Designing an antibody against a bacterial cupin domain

A protein surface that mixes charged side chains with nonpolar patches sets a binder two tasks at once. It must cover the greasy parts closely, and it must compensate any charge it takes out of water with a hydrogen bond or an opposite charge. The site here, a set of strands and loops on a cupin type-2 domain-containing protein from Pseudomonadota, is such a surface, and the binder is an antibody Fv. All the structures described, and every gain, loss or tie, are computational estimates rather than measurements.

The target sequence is: MLKFYPRAFPDPGVTRQVLSERPELMVVSFSFEEGAEGKLHDHPHIQSTYVKAGRFRFQVADETFDVGPGDSFVIPSGARHGCVCLEQGELIDTFTPRRDDFLQGA

The starting antibody is: VH: EVQLVESGGGLVQPGGSLRLSCAASGYTFNNYAIHWVRQAPGKGLEWVGMIVPRDGATRFNPNFKDRFTISADTSKNTAYLQMNSLRAEDTAVYYCATRGGLPLTFAYWGQGTLVTVSS VL: DIQMTQSPSSLSASVGDRVTITCKSSQSLYSEFLDINYLAWYQQKPGKAPKLLIYWASKLQSGVPSRFSGSGSGTDFTLTISSLQPEDFATYYCQQYYDELATFGQGTKVEIK

This is the structural model for those sequences.
């Protein structure tokens, strides 16, 4: 029943791994080295981000804020967002609908 | 003090194989990718590839596809570069390096180990 | 792939001279979010590993003498040595770390005379 997905490297010092998915919902792990940037982007998917470990500085639309373990927030559809890892850590992102682009091959 | 020490270089015939080691100390090995960079005699620096030690994930310079593999042994804080089907153009000094924290670039380098591929 | 081009390929200079080396990338290395450029400079002496001098295009690595400086943004970058010292005769490399492939320039050899 458990499916194991391959790792991808979307940015330097960032490792992505899909954890679970179905068409309506996807859970993804992003592991960051200290100082690594998740570069600014946007997508139509609604994203809930949970900080599993570390500390991060996020920009969501025009707002910048710092988050640490246990913090969570929602990024609305189409909002530009990015982050930088302040202390080595991991984000657990949930998307609705599923990010089909994360299921393409390497 | 962060230290990276390469070993395993030497003379090898074309078509042969060689495994290089990069022993790391002075930081948490699992937290940072280990990179391999090579330099042919009289030439510039060329990135070979990297490994994320905590999960074994790797990425390679496309120019080295299928002949080289990278592995790590987290119990020994050591990364390895396995080179197969060696050619004369693979003659180089092989360095390991790490992208530690900020500024997320190669702040720490080993001394290098020479690989010579010659008949 | 991001390509890195340095110039000149070599130069000769005297102790005390100001030396300028340029590096161009085939695409922008600029981060809007962080307001930094993913460009580094290394010094390498014969038989030695490269040594990081400058990161983020302009930030001096700890322990590097202040006569070294970096400037530029986007695609055009410059390393300057304000007053060349005998220990500065070496080869210098720029390197992009904007993407995961890490690409170095061809190098610039700085020689005495």
């Amino acid at each position: 029943m458990l499916k194991f997905y391959p790792r991808a490297f979307p940015d330097p010092g960032v490792t992505r791994q899909v954890l679970s998915e179905r068409p309506e919902l996807m859970v993804v792990s992003f592991s960051f080295e200290e100082g690594a940037e998740g570069k600014l982007h946007d997508h139509p998917h609604i994203q809930s981000t949970y900080v599993k470990a570390g500390r991060f500085r996020f920009q969501v639309a025009d707002e910048t804020f710092d988050v640490g373990p246990g913090d969570s927030f929602v990024i609305p559809s189409g909002a530009r967002h990015g982050c930088v890892c302040l202390e080595q850590g991991e984000l657990i992102d949930t998307f609705t609908p599923r990010r089909d682009d994360f299921l393409q091959g390497a | 003090e962060v230290q990276l020490v390469e070993s395993g270089g030497g003379l090898v015939q074309p078509g042969g194989s060689l495994r290089l080691s990069c022993a790391a100390s002075g930081y948490t090995f699992n937290n940072y990718a280990i990179h391999w960079v090579r330099q042919a005699p009289g030439k510039g620096l060329e990135w070979v590839g990297m490994i994320v030690p905590r999960d074994g994930a790797t990425r390679f310079n496309p120019n080295f596809k299928d002949r080289f593999t990278i592995s790590a042994d987290t119990s020994k804080n050591t990364a390895y570069l396995q080179m197969n089907s060696l050619r004369a153009e693979d003659t180089a000094v092989y360095y390991c390096a790490t992208r530690g924290g900020l500024p997320l670039t190669f702040a720490y380098w080993g001394q290098g180990t020479l690989v010579t591929v010659s008949s | 792939d991001i390509q890195m081009t340095q110039s000149p390929s070599s130069l000769s200079a005297s102790v005390g001279d100001r030396v300028t080396i340029t590096c161009k990338s085939s695409q922008s290395l600029y981060s809007e979010f962080l307001d930094i450029n993913y460009l580094a400079w290394y010094q390498q002496k014969p038989g030695k590993a490269p040594k990081l001098l400058i990161y983020w295009a302009s930030k001096l690595q700890s322990g590097v003498p202040s006569r070294f400086s970096g400037s530029g943004s986007g695609t055009d970058f410059t390393l300057t040595i304000s007053s060349l010292q005998p220990e500065d005769f070496a080869t210098y490399y720029c390197q992009q770390y904007y993407d995961e492939l890490a690409t170095f320039g061809q190098g610039t050899k700085v020689e005495i005379k």

Residues are numbered sequentially along each chain, not by an antibody scheme. At the start, the second heavy-chain loop covers the target's Arg7 and Phe9, the first meets its Glu33 and Gln88, and the third lies against its Gly35 and Ala36. The light chain hydrogen bonds to target Glu37 and Lys39 and rests on a patch around target Val84.

Trial 1 changes light-chain Leu34 to Tyr, and predicted binding is sharply reduced. The leucine lies against target Glu37 and Val84, whereas the tyrosine variant cannot be placed on the target with confidence. A rigid aromatic ring may fit poorly here. Leucine stays.

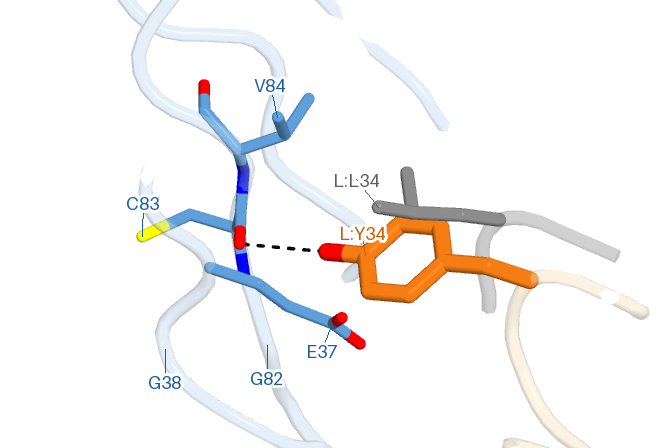
Light-chain Leu34 to Tyr near target Glu37, Gly38, Gly82, Cys83 and Val84, with the old side chain gray, the new one orange and target residues blue. Dashes in these pictures mark polar contacts in a single prediction; the text goes by what most predictions agree on, which may be fewer bonds.

Trial 2 combines heavy-chain Asp55 to Trp with heavy-chain Leu104 to Val, and the result is a better predicted binder. Position 55 gives up a salt bridge to target Arg7, but the broad indole ring lies across Arg7, Thr15 and Ser31. The shorter valine loses leucine's contact with target Gly35 and Ala36, while heavy-chain Arg99 gains a hydrogen bond to the backbone of target Glu34. Wider packing plausibly outweighs the lost charge pair, though neither substitution can be credited alone. Both are carried forward.

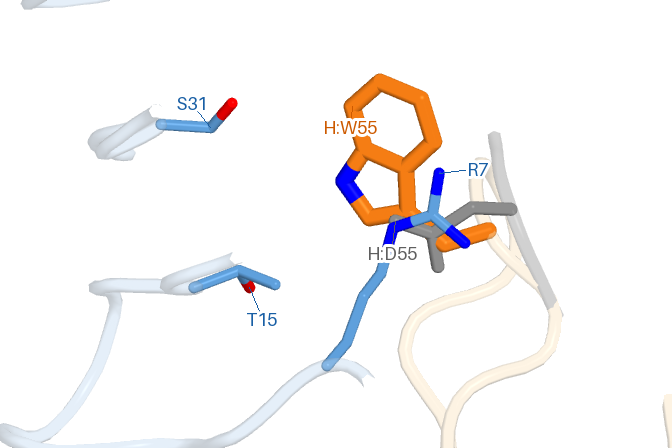
Heavy-chain Asp55 to Trp, with target Arg7, Thr15 and Ser31.

Trial 3 pairs heavy-chain Arg99 to Glu with light-chain Glu32 to Asp, and comes out far behind the best design so far in the prediction. Arg99 had formed a salt bridge with target Glu33, and Glu32 another with target Arg80. The variant has no reliable bound arrangement. Charge reversal probably repels Glu33, and the shorter aspartate may not reach Arg80, but the effects cannot be separated. Neither is kept.

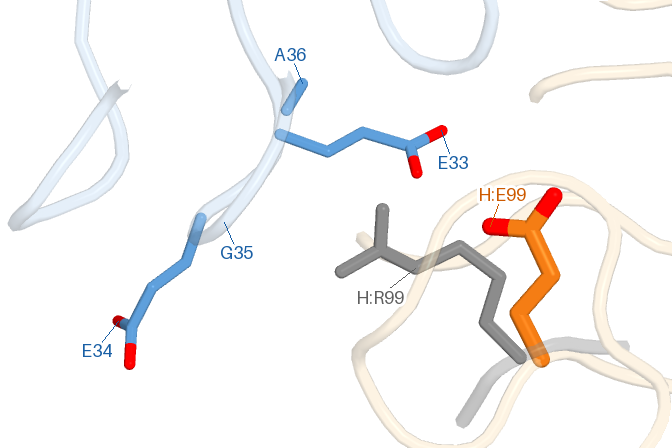
Heavy-chain Arg99 to Glu, superimposed beside target Glu33, Glu34, Gly35 and Ala36.

In trial 4, light-chain Tyr98 to Glu, predicted affinity is lower. Glutamate keeps the packing and backbone hydrogen bond to target Lys39 and even adds a salt bridge to it. An exposed ion pair competes with water, so it may be worth less than a ring lying along the lysine. Tyrosine is retained.

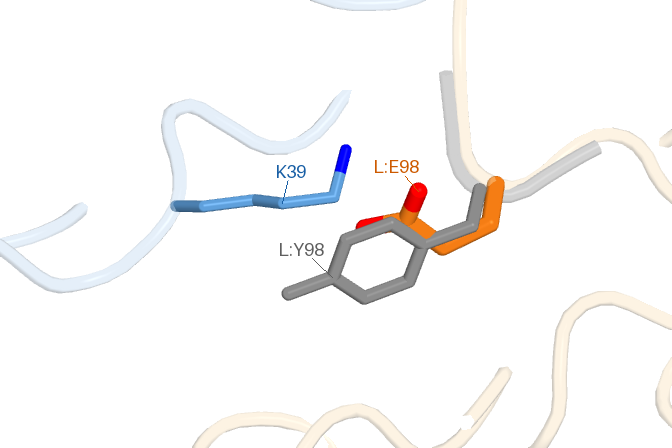
Light-chain Tyr98 to Glu, with target Lys39.

Trial 5, heavy-chain Ala57 to Lys, makes the antibody much less likely to bind, by the model. Lysine still touches target Arg7 and Phe9, but heavy-chain Met50 and Val52 come away from Phe9, and light-chain Tyr38 from target Lys39. A long, positive side chain beside Arg7 seems to push the interface out of position. Alanine stays.

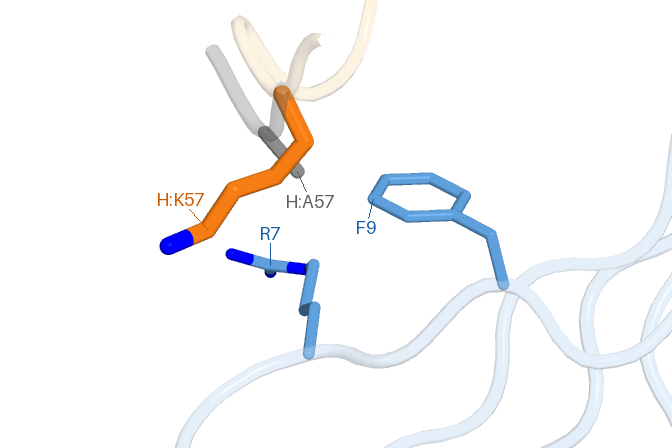
Heavy-chain Ala57 to Lys, with target Arg7 and Phe9.

Trial 6 changes light-chain Leu34 to Arg, leaving predicted binding essentially unchanged. Arginine preserves the contacts with target Glu37 and Val84 and hydrogen bonds to the backbone of Gly35, while light-chain Phe33 picks up target Gly82. The additions bring no clear benefit, so leucine remains.

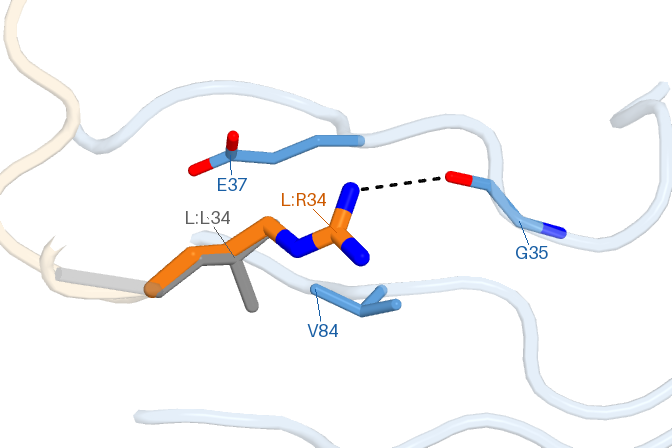
Light-chain Leu34 to Arg, with target Gly35, Glu37 and Val84.

Trial 7, light-chain Leu34 to Val, comes out about level in the prediction. The smaller side chain still reaches target Glu37 and Val84. Light-chain Glu32 loses its salt bridge to target Arg80 at no evident cost, suggesting that this pair is dispensable. Valine is not adopted.

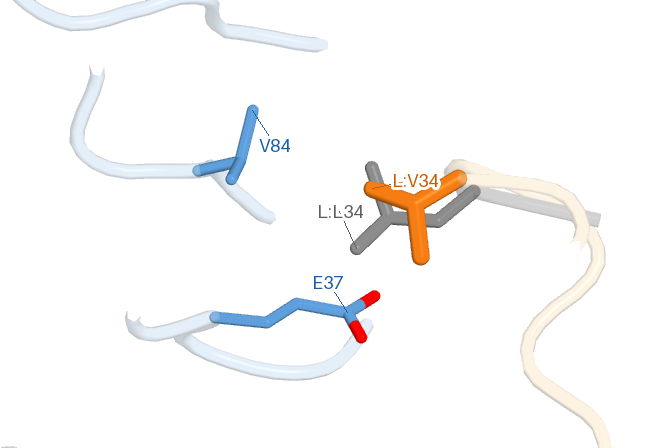
Light-chain Leu34 to Val, with target Glu37 and Val84.

Trial 8 changes heavy-chain Met50 to Tyr and gives a far poorer predicted binder. Methionine sits against target Phe9, and with tyrosine the model finds no convincing complex. A flexible chain can probably mould itself around the phenyl ring where a stiff aromatic cannot. Methionine is kept.

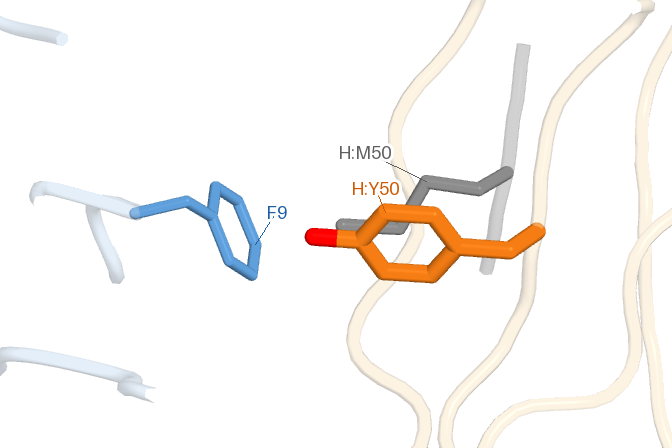
Heavy-chain Met50 to Tyr, with target Phe9.

With trial 9, heavy-chain Arg59 to Leu, predicted affinity is higher. Both residues contact target Phe9, and heavy-chain Pro103 now meets target Gly35. The gain may come from removing a long, positive side chain from a nonpolar cluster that already has target Arg7 nearby. Leu59 joins the best design so far.

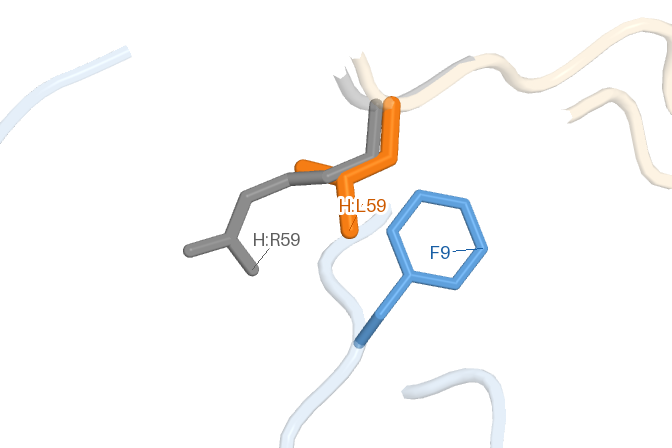
Heavy-chain Arg59 to Leu, with target Phe9.

Trial 10 changes heavy-chain Val52 to Gln, and predicted binding is about the same. Valine rests on target Phe9, whereas glutamine only grazes Phe9, Thr15 and Glu33. Close packing from this position appears not to be essential. The design keeps valine.

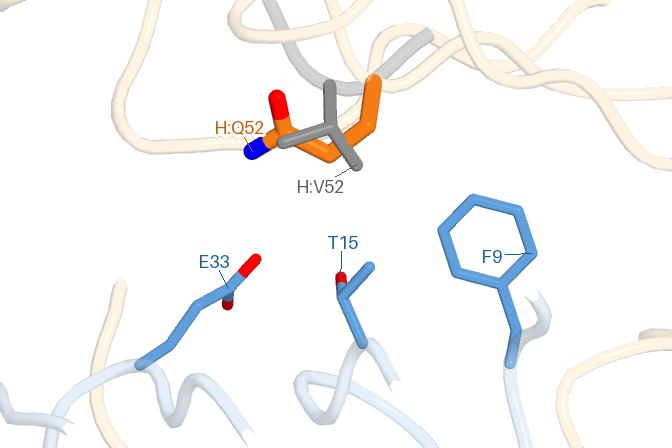
Heavy-chain Val52 to Gln, with target Phe9, Thr15 and Glu33.

In trial 11, heavy-chain Leu59 to Ser, predicted affinity holds roughly steady. Serine still touches target Phe9, although heavy-chain Pro103 leaves target Gly35. Since a small polar residue does about as well as leucine, the earlier gain probably owes more to losing arginine than to adding a hydrophobic group. Leucine stays.

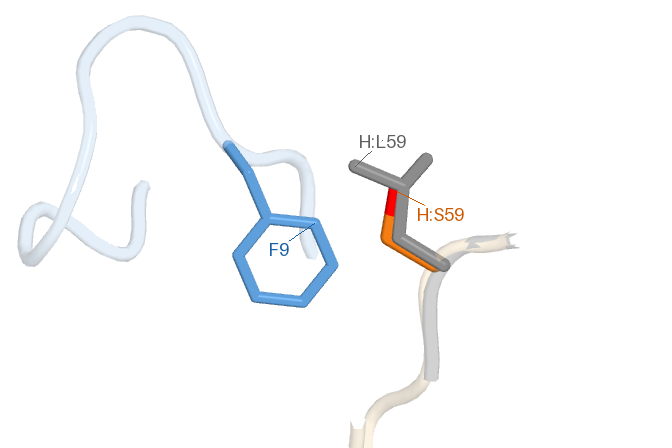
Heavy-chain Leu59 to Ser, with target Phe9.

Trial 12, heavy-chain Val104 to Phe, comes out ahead in the prediction. Valine had no consistent contact, but the phenyl ring reaches target Pro12. Its neighbours engage too, with heavy-chain Leu102 against target Gly35 and heavy-chain Pro103 against target Pro12 and Gly13. Aromatic rings stack well on proline, and this pairing may help seat the whole loop. Phe104 is carried forward.

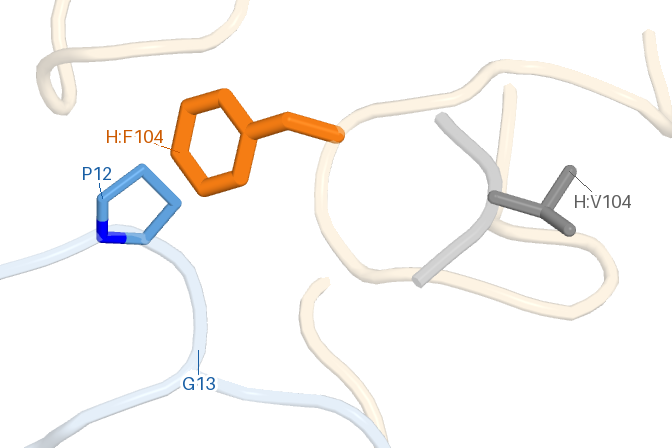
Heavy-chain Val104 to Phe, superimposed beside target Pro12 and Gly13.

Trial 13 changes light-chain Ala102 to Trp, and predicted binding is reduced. Neither residue makes lasting contact with the target, so the effect looks indirect. Heavy-chain Phe104 gains target Gly13, Gly35 and Ala36, but heavy-chain Leu102 and Pro103 lose the contacts they had just acquired. The bulky indole may nudge that loop into a less favorable position. Alanine remains.

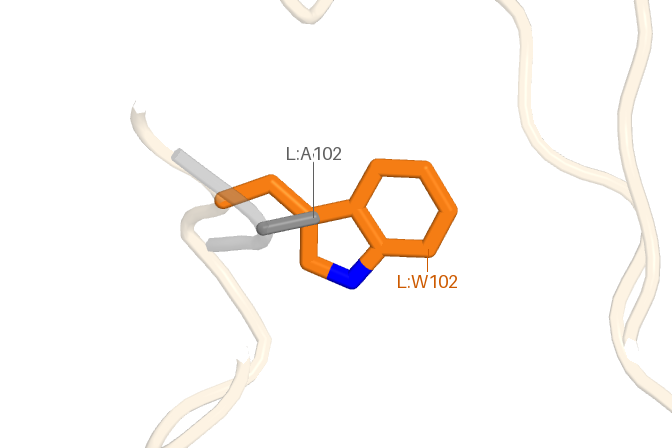
Light-chain Ala102 to Trp, with no target residue close enough to draw.

In trial 14, heavy-chain Met50 to Trp, predicted affinity is much lower. Tryptophan itself still touches target Phe9, but heavy-chain Val52 and Leu59 lose that ring, and heavy-chain Ala57 loses target Arg7. Together with the tyrosine result, this suggests a space too tight for a large aromatic. The substitution is dropped.

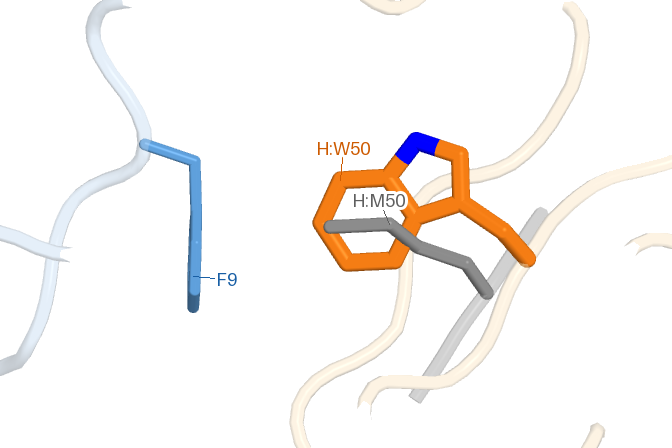
Heavy-chain Met50 to Trp, with target Phe9.

Trial 15, heavy-chain Thr58 to Met, leaves the antibody about as likely to bind, by the model. Either side chain merely brushes target Phe9, as one would expect of a peripheral position. Threonine is retained.

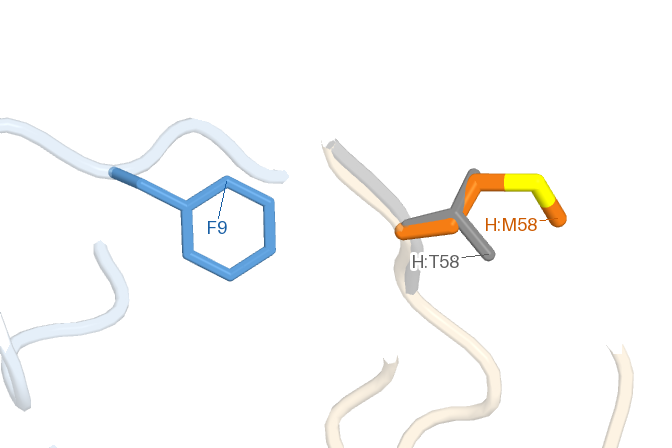
Heavy-chain Thr58 to Met, with target Phe9.

Trial 16 changes heavy-chain Asn31 to Ala, yielding a poorer predicted binder. Asparagine lies against target Gln88 and hydrogen bonds to it, while alanine only skims Gln88 and Glu33. Losing the amide's polar contact is the likely cost. Asparagine stays.

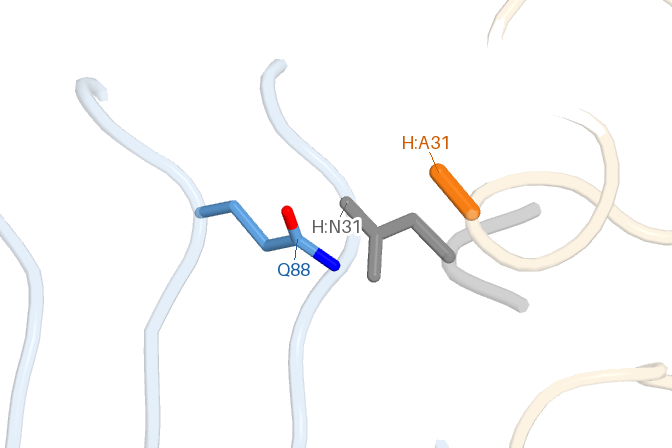
Heavy-chain Asn31 to Ala, with target Gln88.

With trial 17, heavy-chain Leu102 to Ile, predicted binding is effectively unchanged. Isoleucine does not maintain leucine's contact with target Gly35, which implies that this contact contributes little alone. Leucine is kept.

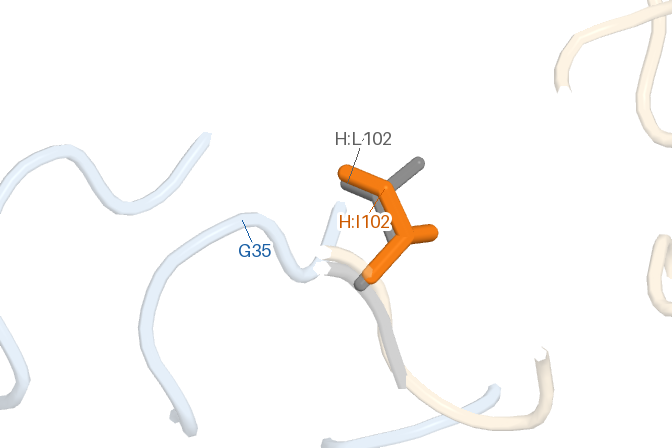
Heavy-chain Leu102 to Ile, with target Gly35.

Trial 18, light-chain Leu34 to Phe, comes out behind in the prediction. Phenylalanine meets target Glu37 and Val84 just as leucine does, so the contacts do not explain the drop. With valine and arginine tolerated and both aromatics disfavored, ring shape seems a likelier problem than length. Leucine remains.

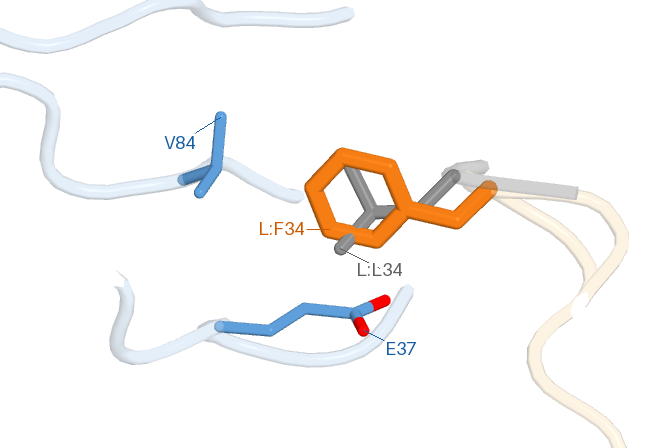
Light-chain Leu34 to Phe, with target Glu37 and Val84.

The best design overall is the one from trial 12, a far better predicted binder than the start, with a confidently modelled interface. It carries heavy-chain Asp55 to Trp, Arg59 to Leu and Leu104 to Phe, the last by way of valine, and its light chain is unaltered.

Its sequence is: VH: EVQLVESGGGLVQPGGSLRLSCAASGYTFNNYAIHWVRQAPGKGLEWVGMIVPRWGATLFNPNFKDRFTISADTSKNTAYLQMNSLRAEDTAVYYCATRGGLPFTFAYWGQGTLVTVSS VL: DIQMTQSPSSLSASVGDRVTITCKSSQSLYSEFLDINYLAWYQQKPGKAPKLLIYWASKLQSGVPSRFSGSGSGTDFTLTISSLQPEDFATYYCQQYYDELATFGQGTKVEIK

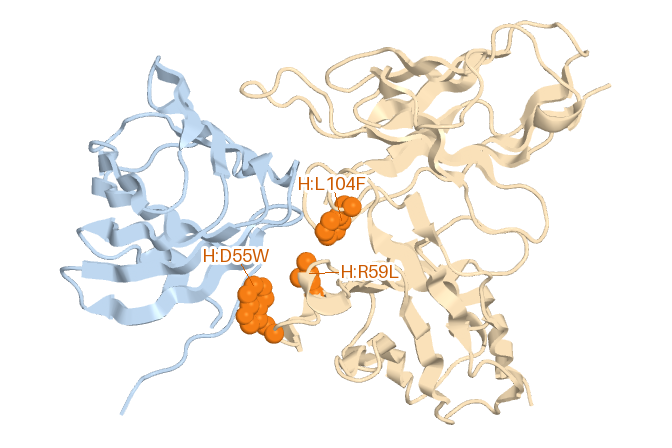
The whole final complex, with the target pale blue, the antibody pale orange and side chains that differ from the start as orange spheres.

Against this target, the predictions favor a snug, uncharged cluster around its Arg7 and Phe9. On the heavy chain, that means flexible Met50, small Ala57, and leucine or serine rather than arginine at 59, with more latitude at 52 and 58. They favor aromatics where a ring can reach new surface: heavy-chain Phe104 on target Pro12 and, though never tested alone, heavy-chain Trp55 across target Arg7, Thr15 and Ser31.

They also favor keeping heavy-chain Asn31 on target Gln88, light-chain Tyr98 on target Lys39 and, probably, a positive heavy-chain Arg99 opposite target Glu33. They disfavor aromatic rings at heavy-chain 50 and light-chain 34, lysine at heavy-chain 57 and tryptophan at light-chain 102. An extra salt bridge or hydrogen bond does not by itself raise predicted affinity here, and a side chain seems to do best when it fits without displacing its neighbours.